Designing a minibinder against a virulence factor domain-containing protein

The surface that the binder covered had two parts: a set of strands rich in lysine and arginine, and a neighbouring helical patch with exposed methionine and tyrosine side chains. It belonged to a virulence factor domain-containing protein from Pseudomonadota, and the binder was a helical protein of 93 residues.

Target sequence: MGKLIKVFWRDIPSHIIFKTKSGRFKKQMSPRFAEAIDRAAMRAGKGSSDAYMADWRRDIKNIKVDDPESIVDREIEILETLFSDDILEKTVKAKGLKDK

Starting binder: SAEVFRLFRSLGALQFPELVERIRGILERYGNSHDDEAVVERIMAVVREFYAEQGLPLPPDATIRAFAELLRDFSPDDLLRLAIRVRRLARPN

Co-folded model of the target and the binder:
């Protein structure tokens, strides 16, 4: 049993962690995502650090997996595929919010 | 389903270079620890100590915990990038 943690700014993913009692595995999304978060935050027009920090969130799921070393890579790949460059750009222009 | 943890409030804490360095030190020394609660508690303690030293009112414990839980998952380098963004967005003041 372990915890799969996905960290987002608004709807833009940043990094993924899988942790168990015996191990912790973390991986960053590709660099375009960190850049996208920066651009989206600037477009949101926040003049205060409070609003920016308030929109960071963690998505946590308790799961059991046979191969804990590979789950982070798989989840990264799923999100990399879902966020084509077009979709990520649209998300940035919408200030970090995906279509409802 | 996933439980979504959102930061309840930003503390503005990352605008203080001294506090950033103390938290970065915790992440450097203990970031690979399997005891998440212990690491979170260390970050919370440093935040409380810093606010007391500055004469600042303490935010609610839940706010400090949410902040520490978020930062626990950042690497030391990620923390520095985050602090730079916070300072850019906070200018001026």
């Amino acid at each position: 049993m372990g915890k799969l943690i996905k960290v987002f700014w608004r709807d833009i993913p940043s990094h993924i962690i899988f942790k168990t009692k015996s191990g912790r595995f973390k991986k960053q999304m590709s660099p375009r995502f960190a850049e996208a978060i920066d651009r989206a935050a600037m477009r949101a027009g926040k003049g205060s650090s409070d609003a920016y920090m308030a929109d960071w969130r963690r998505d946590i799921k308790n799961i059991k997996v046979d191969d804990p070393e590979s789950i982070v890579d798989r989840e990264i790949e799923i999100l990399e595929t879902l966020f084509s460059d077009d979709i990520l750009e649209k998300t940035v222009k919408a200030k970090g919010l995906k279509d409802k | 389903s996933a439980e979504v943890f959102r930061l309840f409030r930003s503390l503005g804490a990352l605008q203080f270079p001294e506090l950033v360095e103390r938290i970065r030190g915790i992440l450097e020394r203990y970031g690979n620890s399997h005891d998440d609660e212990a690491v979170v508690e260390r970050i919370m303690a440093v935040v409380r100590e810093f606010y007391a030293e500055q004469g600042l009112p303490l935010p609610p414990d839940a706010t400090i915990r949410a902040f520490a839980e978020l930062l626990r998952d950042f690497s030391p380098d990620d923390l520095l990038r985050l602090a730079i963004r916070v300072r850019r967005l906070a200018r001026p003041n």

Nothing here was made or tested in a laboratory, so structures and outcomes alike are predictions. In the starting model, the binder's third and fourth helices faced the target's strands around Lys19 and Arg24, while its fifth helix lay across the target's Tyr52, Met53 and Trp56. Each round was built on, and compared with, the current lead, which at first was the starting design. All swaps were in the binder.

1. Phe5 to Met, Leu70 to Tyr and Phe74 to Trp together came out far behind in the prediction. Leu70 and Phe74 had rested against the target's Trp56, with Phe74 also meeting its His15, while Phe5 only grazed the surface. The variant could not be placed reliably. Two larger rings near Trp56 may have crowded the site, but no single swap could be blamed.

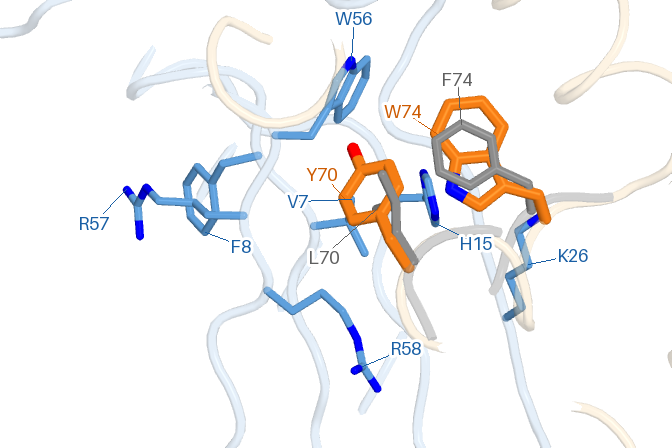
Phe74 to Trp and Leu70 to Tyr, overlaid on the earlier pose near target His15 and Trp56, with old side chains gray, new ones orange and target residues blue. Only one of the repeated predictions is pictured each time, with dashes for its possible hydrogen bonds; some don't hold up in repeat predictions, and the text doesn't count them.

2. His34 to Ile with Leu70 to Ile was predicted to weaken binding greatly. His34, in a loop, had lain against the target's Ser22 and Gly23 and hydrogen-bonded to the Ser22 backbone. Isoleucine's side chain cannot make that bond, and its branching suits a helix less well than leucine's at position 70. Either could have mattered, and there was no dependable pose to distinguish them.

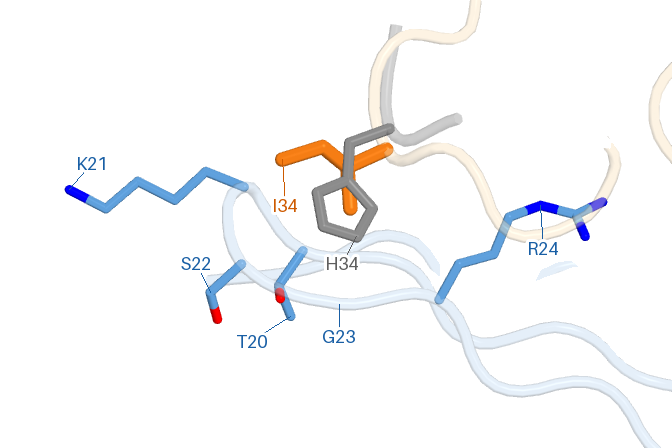
His34 to Ile beside target Ser22, Gly23 and Arg24.

3. Phe5 to Tyr, on its own, came out behind in the prediction. This first-helix residue had only brushed the target's Trp56 and Arg57, yet adding a hydroxyl left the binder's placement uncertain. So marginal a contact did not explain the loss.

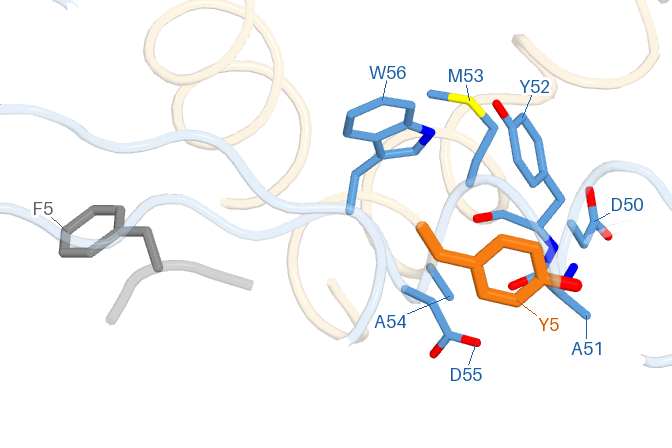
Phe5 to Tyr, overlaid on the earlier pose near target Asp50 through Trp56.

4. With Arg72 to Glu, the binder was predicted to bind more weakly. Arg72, in the fourth helix, had lain alongside the target's Arg24 and made a backbone hydrogen bond to it. Replacing a like charge with an opposite one looks attractive, but no convincing complex emerged. The contact between the two long side chains may have been worth more than their repulsion cost.

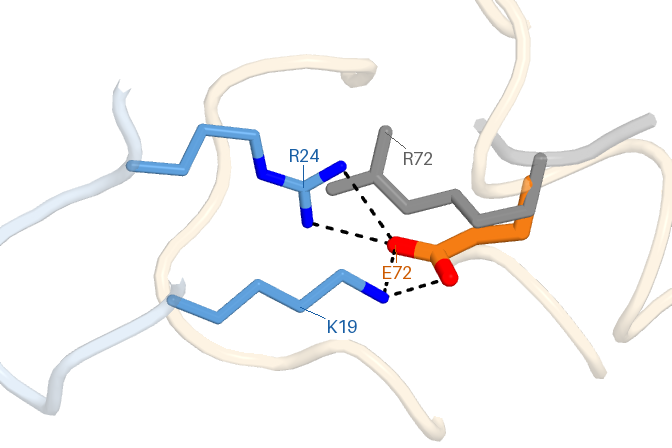
Arg72 to Glu near target Lys19 and Arg24.

5. Ser10 to Lys was predicted to weaken binding. Ser10, in the first helix, had no lasting contact with the target, and the lysine variant found no well-defined position. The contacts offered no explanation.

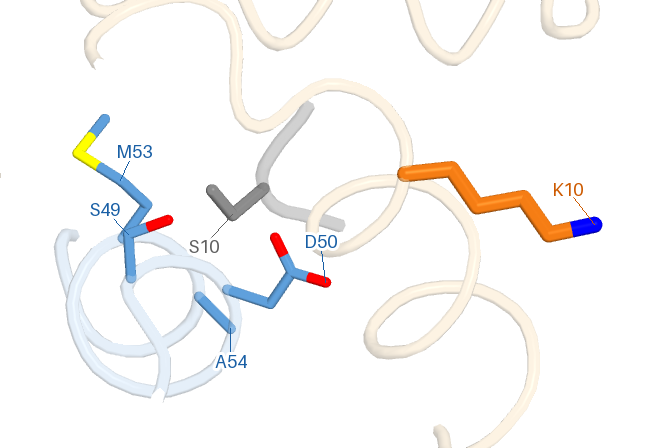
Ser10 to Lys, overlaid on the earlier pose near target Ser49, Asp50, Met53 and Ala54.

6. Ala2 to Gln, Phe5 to Gln and Phe67 to Ser came out about level in the prediction, and the current lead was retained. None of the new side chains held a contact with the target. Phe67's contact with the target's Met53 disappeared, while the binder's Leu70 gained one with target Arg58. Neither phenylalanine seemed indispensable at this stage, though the changes could have offset one another.

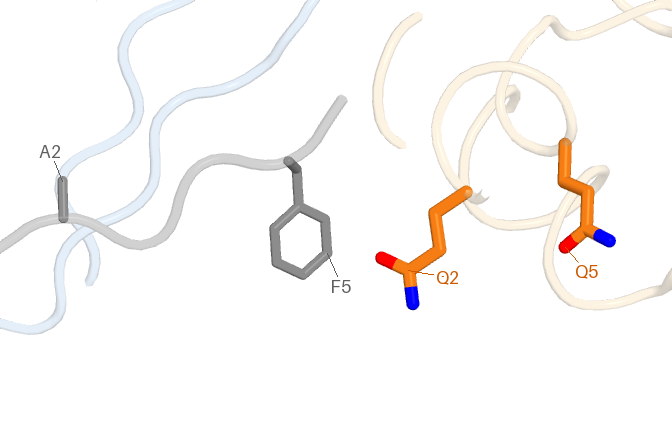
Phe5 to Gln and Ala2 to Gln, with the old binder overlaid on the new pose and no target residue near enough to draw.

7. Val86 to Ile with Ala90 to Ile came out far ahead in the prediction and became the current lead. Both sit in the fifth helix. Ile86 covered the target's Tyr52 and Met53 as valine had, and Ile90, like alanine, only skimmed its Ser49. The contacts changed elsewhere: binder Ser1 made a backbone hydrogen bond with target Ala54, binder Phe16 replaced Leu14 against target Met53, and binder Asp36 gained a salt bridge to target Arg24. The binder's His34 let go of target Ser22. The added hydrophobic bulk may have reseated the binder, although the two swaps could not be credited separately.

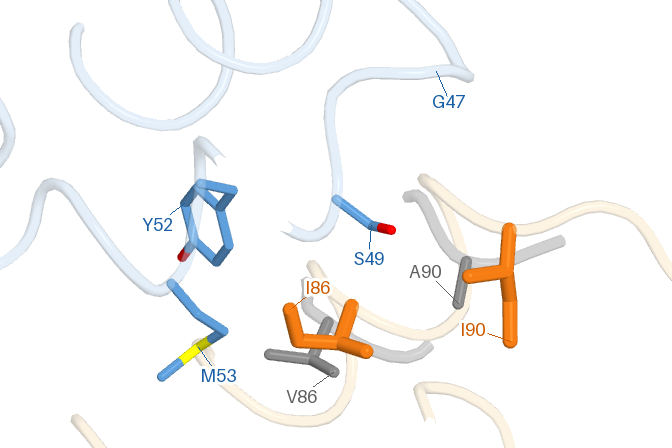
Val86 to Ile and Ala90 to Ile near target Ser49, Tyr52 and Met53.

8. A large weakening of binding was predicted for Phe5 to Trp. In the current lead, Phe5 now rested on the target's Asp50 and Ala54, and with tryptophan the complex was no longer well defined. Taken with the tyrosine result and the tolerated glutamine combination, this suggested that the position had little room for anything larger than phenylalanine.

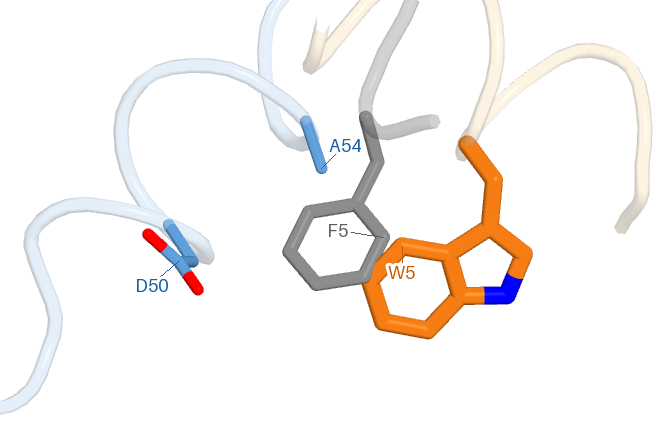
Phe5 to Trp beside target Asp50 and Ala54.

9. Tyr51 to Phe, Asp73 to Glu and Leu82 to Met were together predicted to strengthen binding, and all three were carried forward. Position 51 stayed clear of the target. Glu73 kept the salt bridges to the target's Lys19 and Arg24, the backbone bond to His15 and the contact with Ile17. It also reached Ile5, while giving up the links to Arg58 and Lys26. Met82 remained on the target's Met53 and Trp56 but left Tyr52. A longer acid and a more flexible hydrophobic residue may have fitted better, though their shares of the gain were unknown.

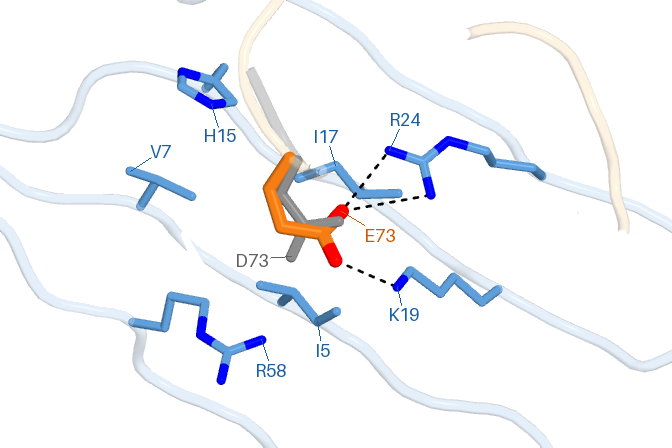
Asp73 to Glu among target Ile5, His15, Ile17, Lys19, Arg24 and Arg58.

10. The Arg72 to Tyr variant was predicted to bind more weakly. Tyrosine preserved both the backbone bond and the side-chain contact with the target's Arg24, and removed the like-charge pairing. Elsewhere, however, binder Glu69 lost its salt bridge to target Arg58, and binder Val4 came away from target Met53, despite new contacts by the binder's Phe5 and Leu89. Since glutamate had also fallen behind, arginine may have helped to position the surrounding interface.

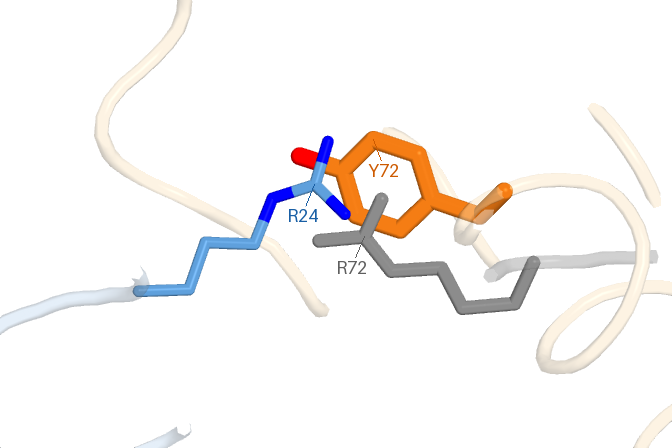
Arg72 to Tyr beside target Arg24.

11. Asp36 to Glu, Glu73 to Asp and Met82 to Leu fell far behind in the prediction. Glu36 kept the salt bridges to the target's Lys19 and Arg24. The two reversions restored contacts with its Arg58 and Tyr52, but position 73 no longer reached target Ile5, and binder Arg72 lost its backbone bond to target Arg24. These modest changes did not readily explain so large a drop. The result was consistent with Glu73 or Met82 being useful, but Glu36 could equally have done the harm.

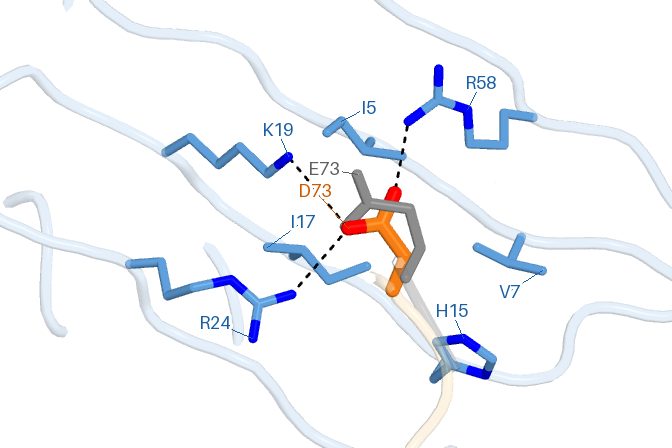
Glu73 to Asp among target Ile5, His15, Ile17, Lys19, Arg24 and Arg58.

12. For His34 to Leu, Asp36 to Lys and Leu89 to Val, the prediction was much weaker binding, with no trustworthy pose. Lys36 put a positive charge where aspartate had paired with the target's Lys19 and Arg24, making it a plausible culprit. But valine also shortened a side chain that had touched the target's Met42, Ser49 and Tyr52, and leucine replaced the histidine beside its Gly23.

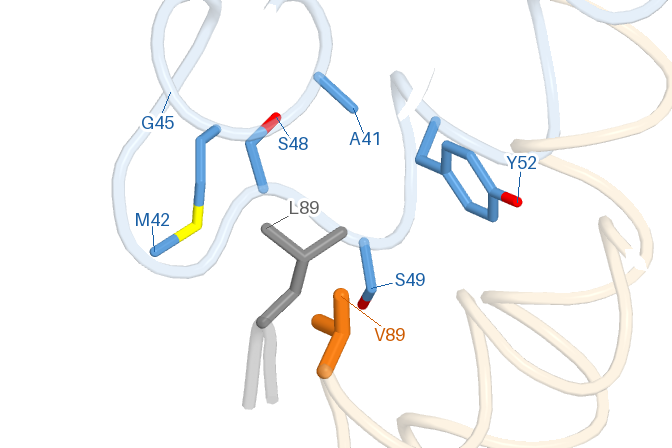
Leu89 to Val, overlaid on the earlier pose near target Ala41, Met42, Ser49 and Tyr52.

13. Val4 to Leu, Glu73 to Arg and Phe74 to Thr were predicted to weaken binding sharply. Val4 had touched the target's Met53, Glu73 had bridged its Lys19 and Arg24, and Phe74 had nestled among its Val7, His15 and Trp56. The variant had no settled placement. Reversing the charge and removing the neighbouring ring could each have been costly, and the effect of Leu4 could not be separated from theirs.

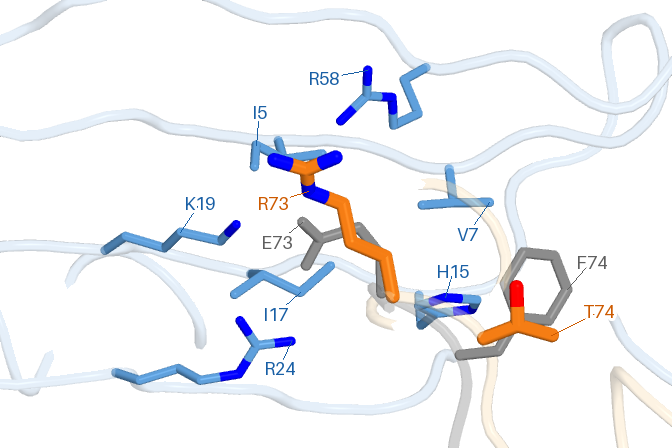
Glu73 to Arg and Phe74 to Thr, overlaid on the earlier pose near target Val7, His15, Lys19 and Arg24.

14. Phe74 to Leu alone came out far behind in the prediction. From the loop before the fifth helix, leucine still reached the target's Trp56 and made a backbone bond to Lys26, but it lost Val7 and His15. Next door, binder Glu73 lost its backbone bond to target His15 and its salt bridge to target Arg24. A new hydrogen bond from binder Asp78 to target Ser14 did not compensate. The flat ring appeared both to fill this site and to steady its neighbour.

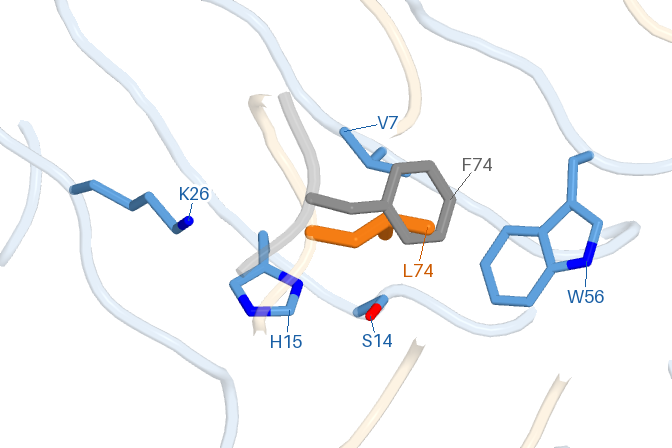
Phe74 to Leu among target Val7, His15, Lys26 and Trp56.

15. With Arg85 to Glu, the binder was predicted to bind more tightly, and this became the current lead. The swap, in the fifth helix, traded a salt bridge to the target's Asp38 for a like-charge neighbour, so that charge pair could not explain the gain. Glu85 still touched the target's Asp38 and Tyr52 but left Met42, which binder Arg88 now met, while binder Leu89 gained target Ala41. Removing the long arginine may have let the helix settle better.

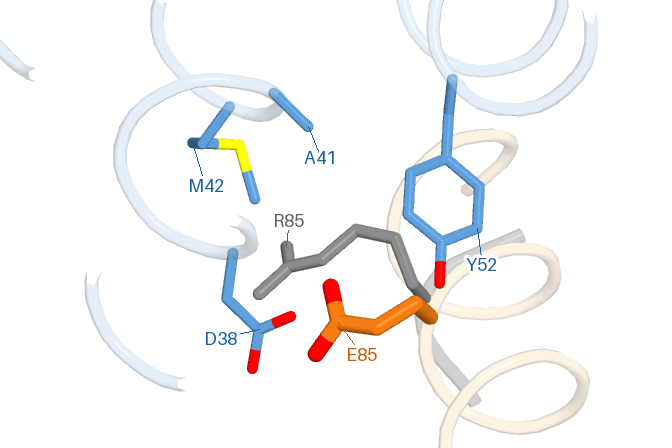
Arg85 to Glu near target Asp38, Ala41, Met42 and Tyr52.

16. Glu85 to Leu left predicted binding essentially unchanged, so glutamate stayed. Leucine touched the target's Asp38, Met42 and Tyr52 without any charge conflict. Binder Met82 gained target Tyr52, while binder Leu89 lost target Ala41 and Ser48. That an acid and a hydrocarbon did equally well suggested that the previous gain came from losing arginine rather than from adding negative charge.

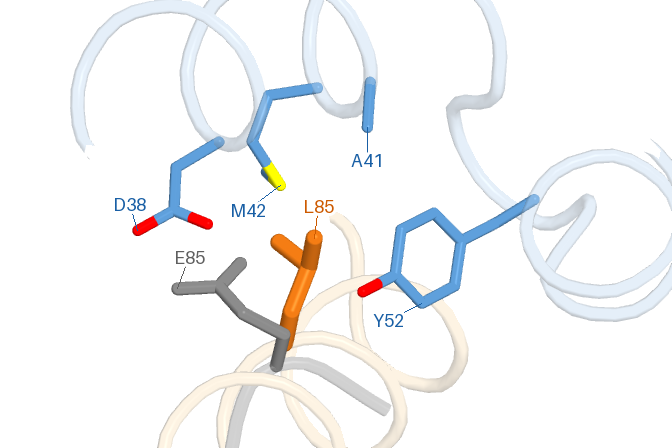
Glu85 to Leu near target Asp38, Ala41, Met42 and Tyr52.

17. Asp78 to Gln came out ahead in the prediction and was carried forward. Near the start of the fifth helix, aspartate had made a salt bridge to the target's Lys26 and a hydrogen bond to its Gln28. Glutamine instead hydrogen-bonded to the target's His15 and Lys26 and lay against His15 and Gln28, while binder Glu73 regained a backbone bond to Lys26. The longer amide, able both to donate and to accept hydrogen bonds, probably matched this polar spot better.

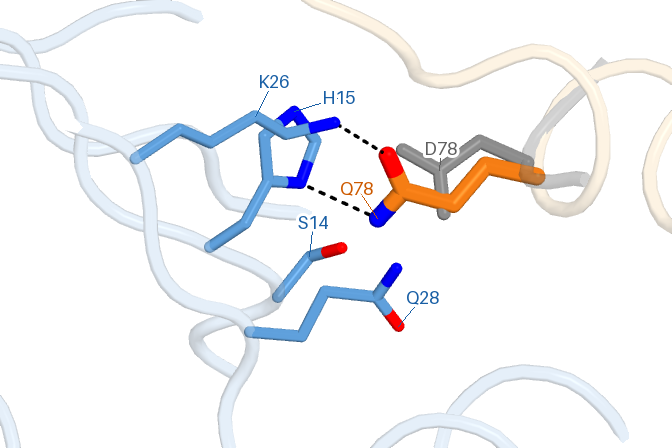
Asp78 to Gln among target Ser14, His15, Lys26 and Gln28.

18. Leu89 to Gln was predicted to weaken binding. Late in the fifth helix, leucine had fitted among the target's Ala41, Met42, Ser48, Ser49 and Tyr52. Glutamine retained only Ser49, and binder Glu85 lost its close contact with target Asp38. A polar amide seemed poorly suited to this largely hydrophobic niche.

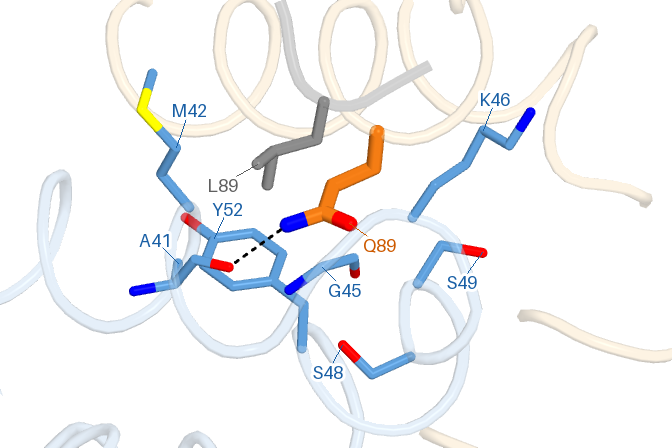
Leu89 to Gln near target Ala41, Met42, Ser48, Ser49 and Tyr52.

The best design overall was the one from round 17, which came out far ahead of the start in the prediction and had a confidently modelled interface. It carried Tyr51 to Phe, Asp73 to Glu, Asp78 to Gln, Leu82 to Met, Arg85 to Glu, Val86 to Ile and Ala90 to Ile.

Final binder: SAEVFRLFRSLGALQFPELVERIRGILERYGNSHDDEAVVERIMAVVREFFAEQGLPLPPDATIRAFAELLREFSPDQLLRMAIEIRRLIRPN

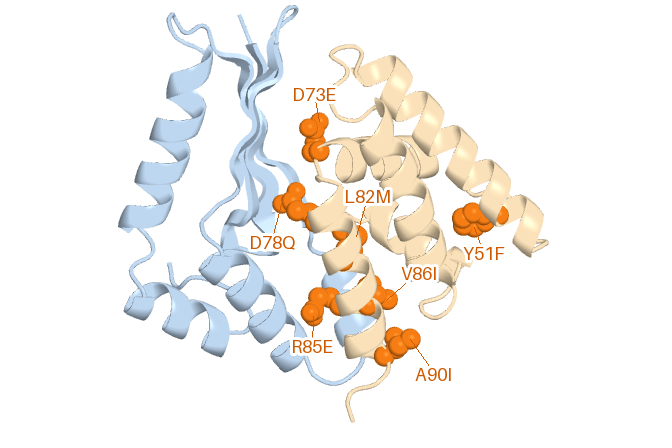
The whole final complex, with the target pale blue, the binder pale orange and side chains that differ from the start shown as orange spheres.

On the target's strands, the predictions favored acids at binder positions 36 and 73, facing Lys19 and Arg24, with Asp36 and Glu73 in the best combination. They favored phenylalanine at 74, against the target's Val7, His15 and Trp56, and glutamine at 78, beside its His15 and Lys26. On the helical patch, they favored hydrophobic side chains along the binder's fifth helix: Met82 and Ile86 over the target's Met53 and its aromatic neighbours, and Leu89 between its Met42 and Tyr52. The support for Met82, Ile86 and Ile90 came only from combined swaps.

The predictions argued against enlarging the binder's Phe5, shrinking Phe74 or making Leu89 polar, and, from combined swaps only, against positive charge at 36 or 73. They also cautioned against judging by charge pairs alone: the binder's Arg72 was best left beside the target's Arg24, whereas position 85 did better without its arginine, even at the cost of a salt bridge.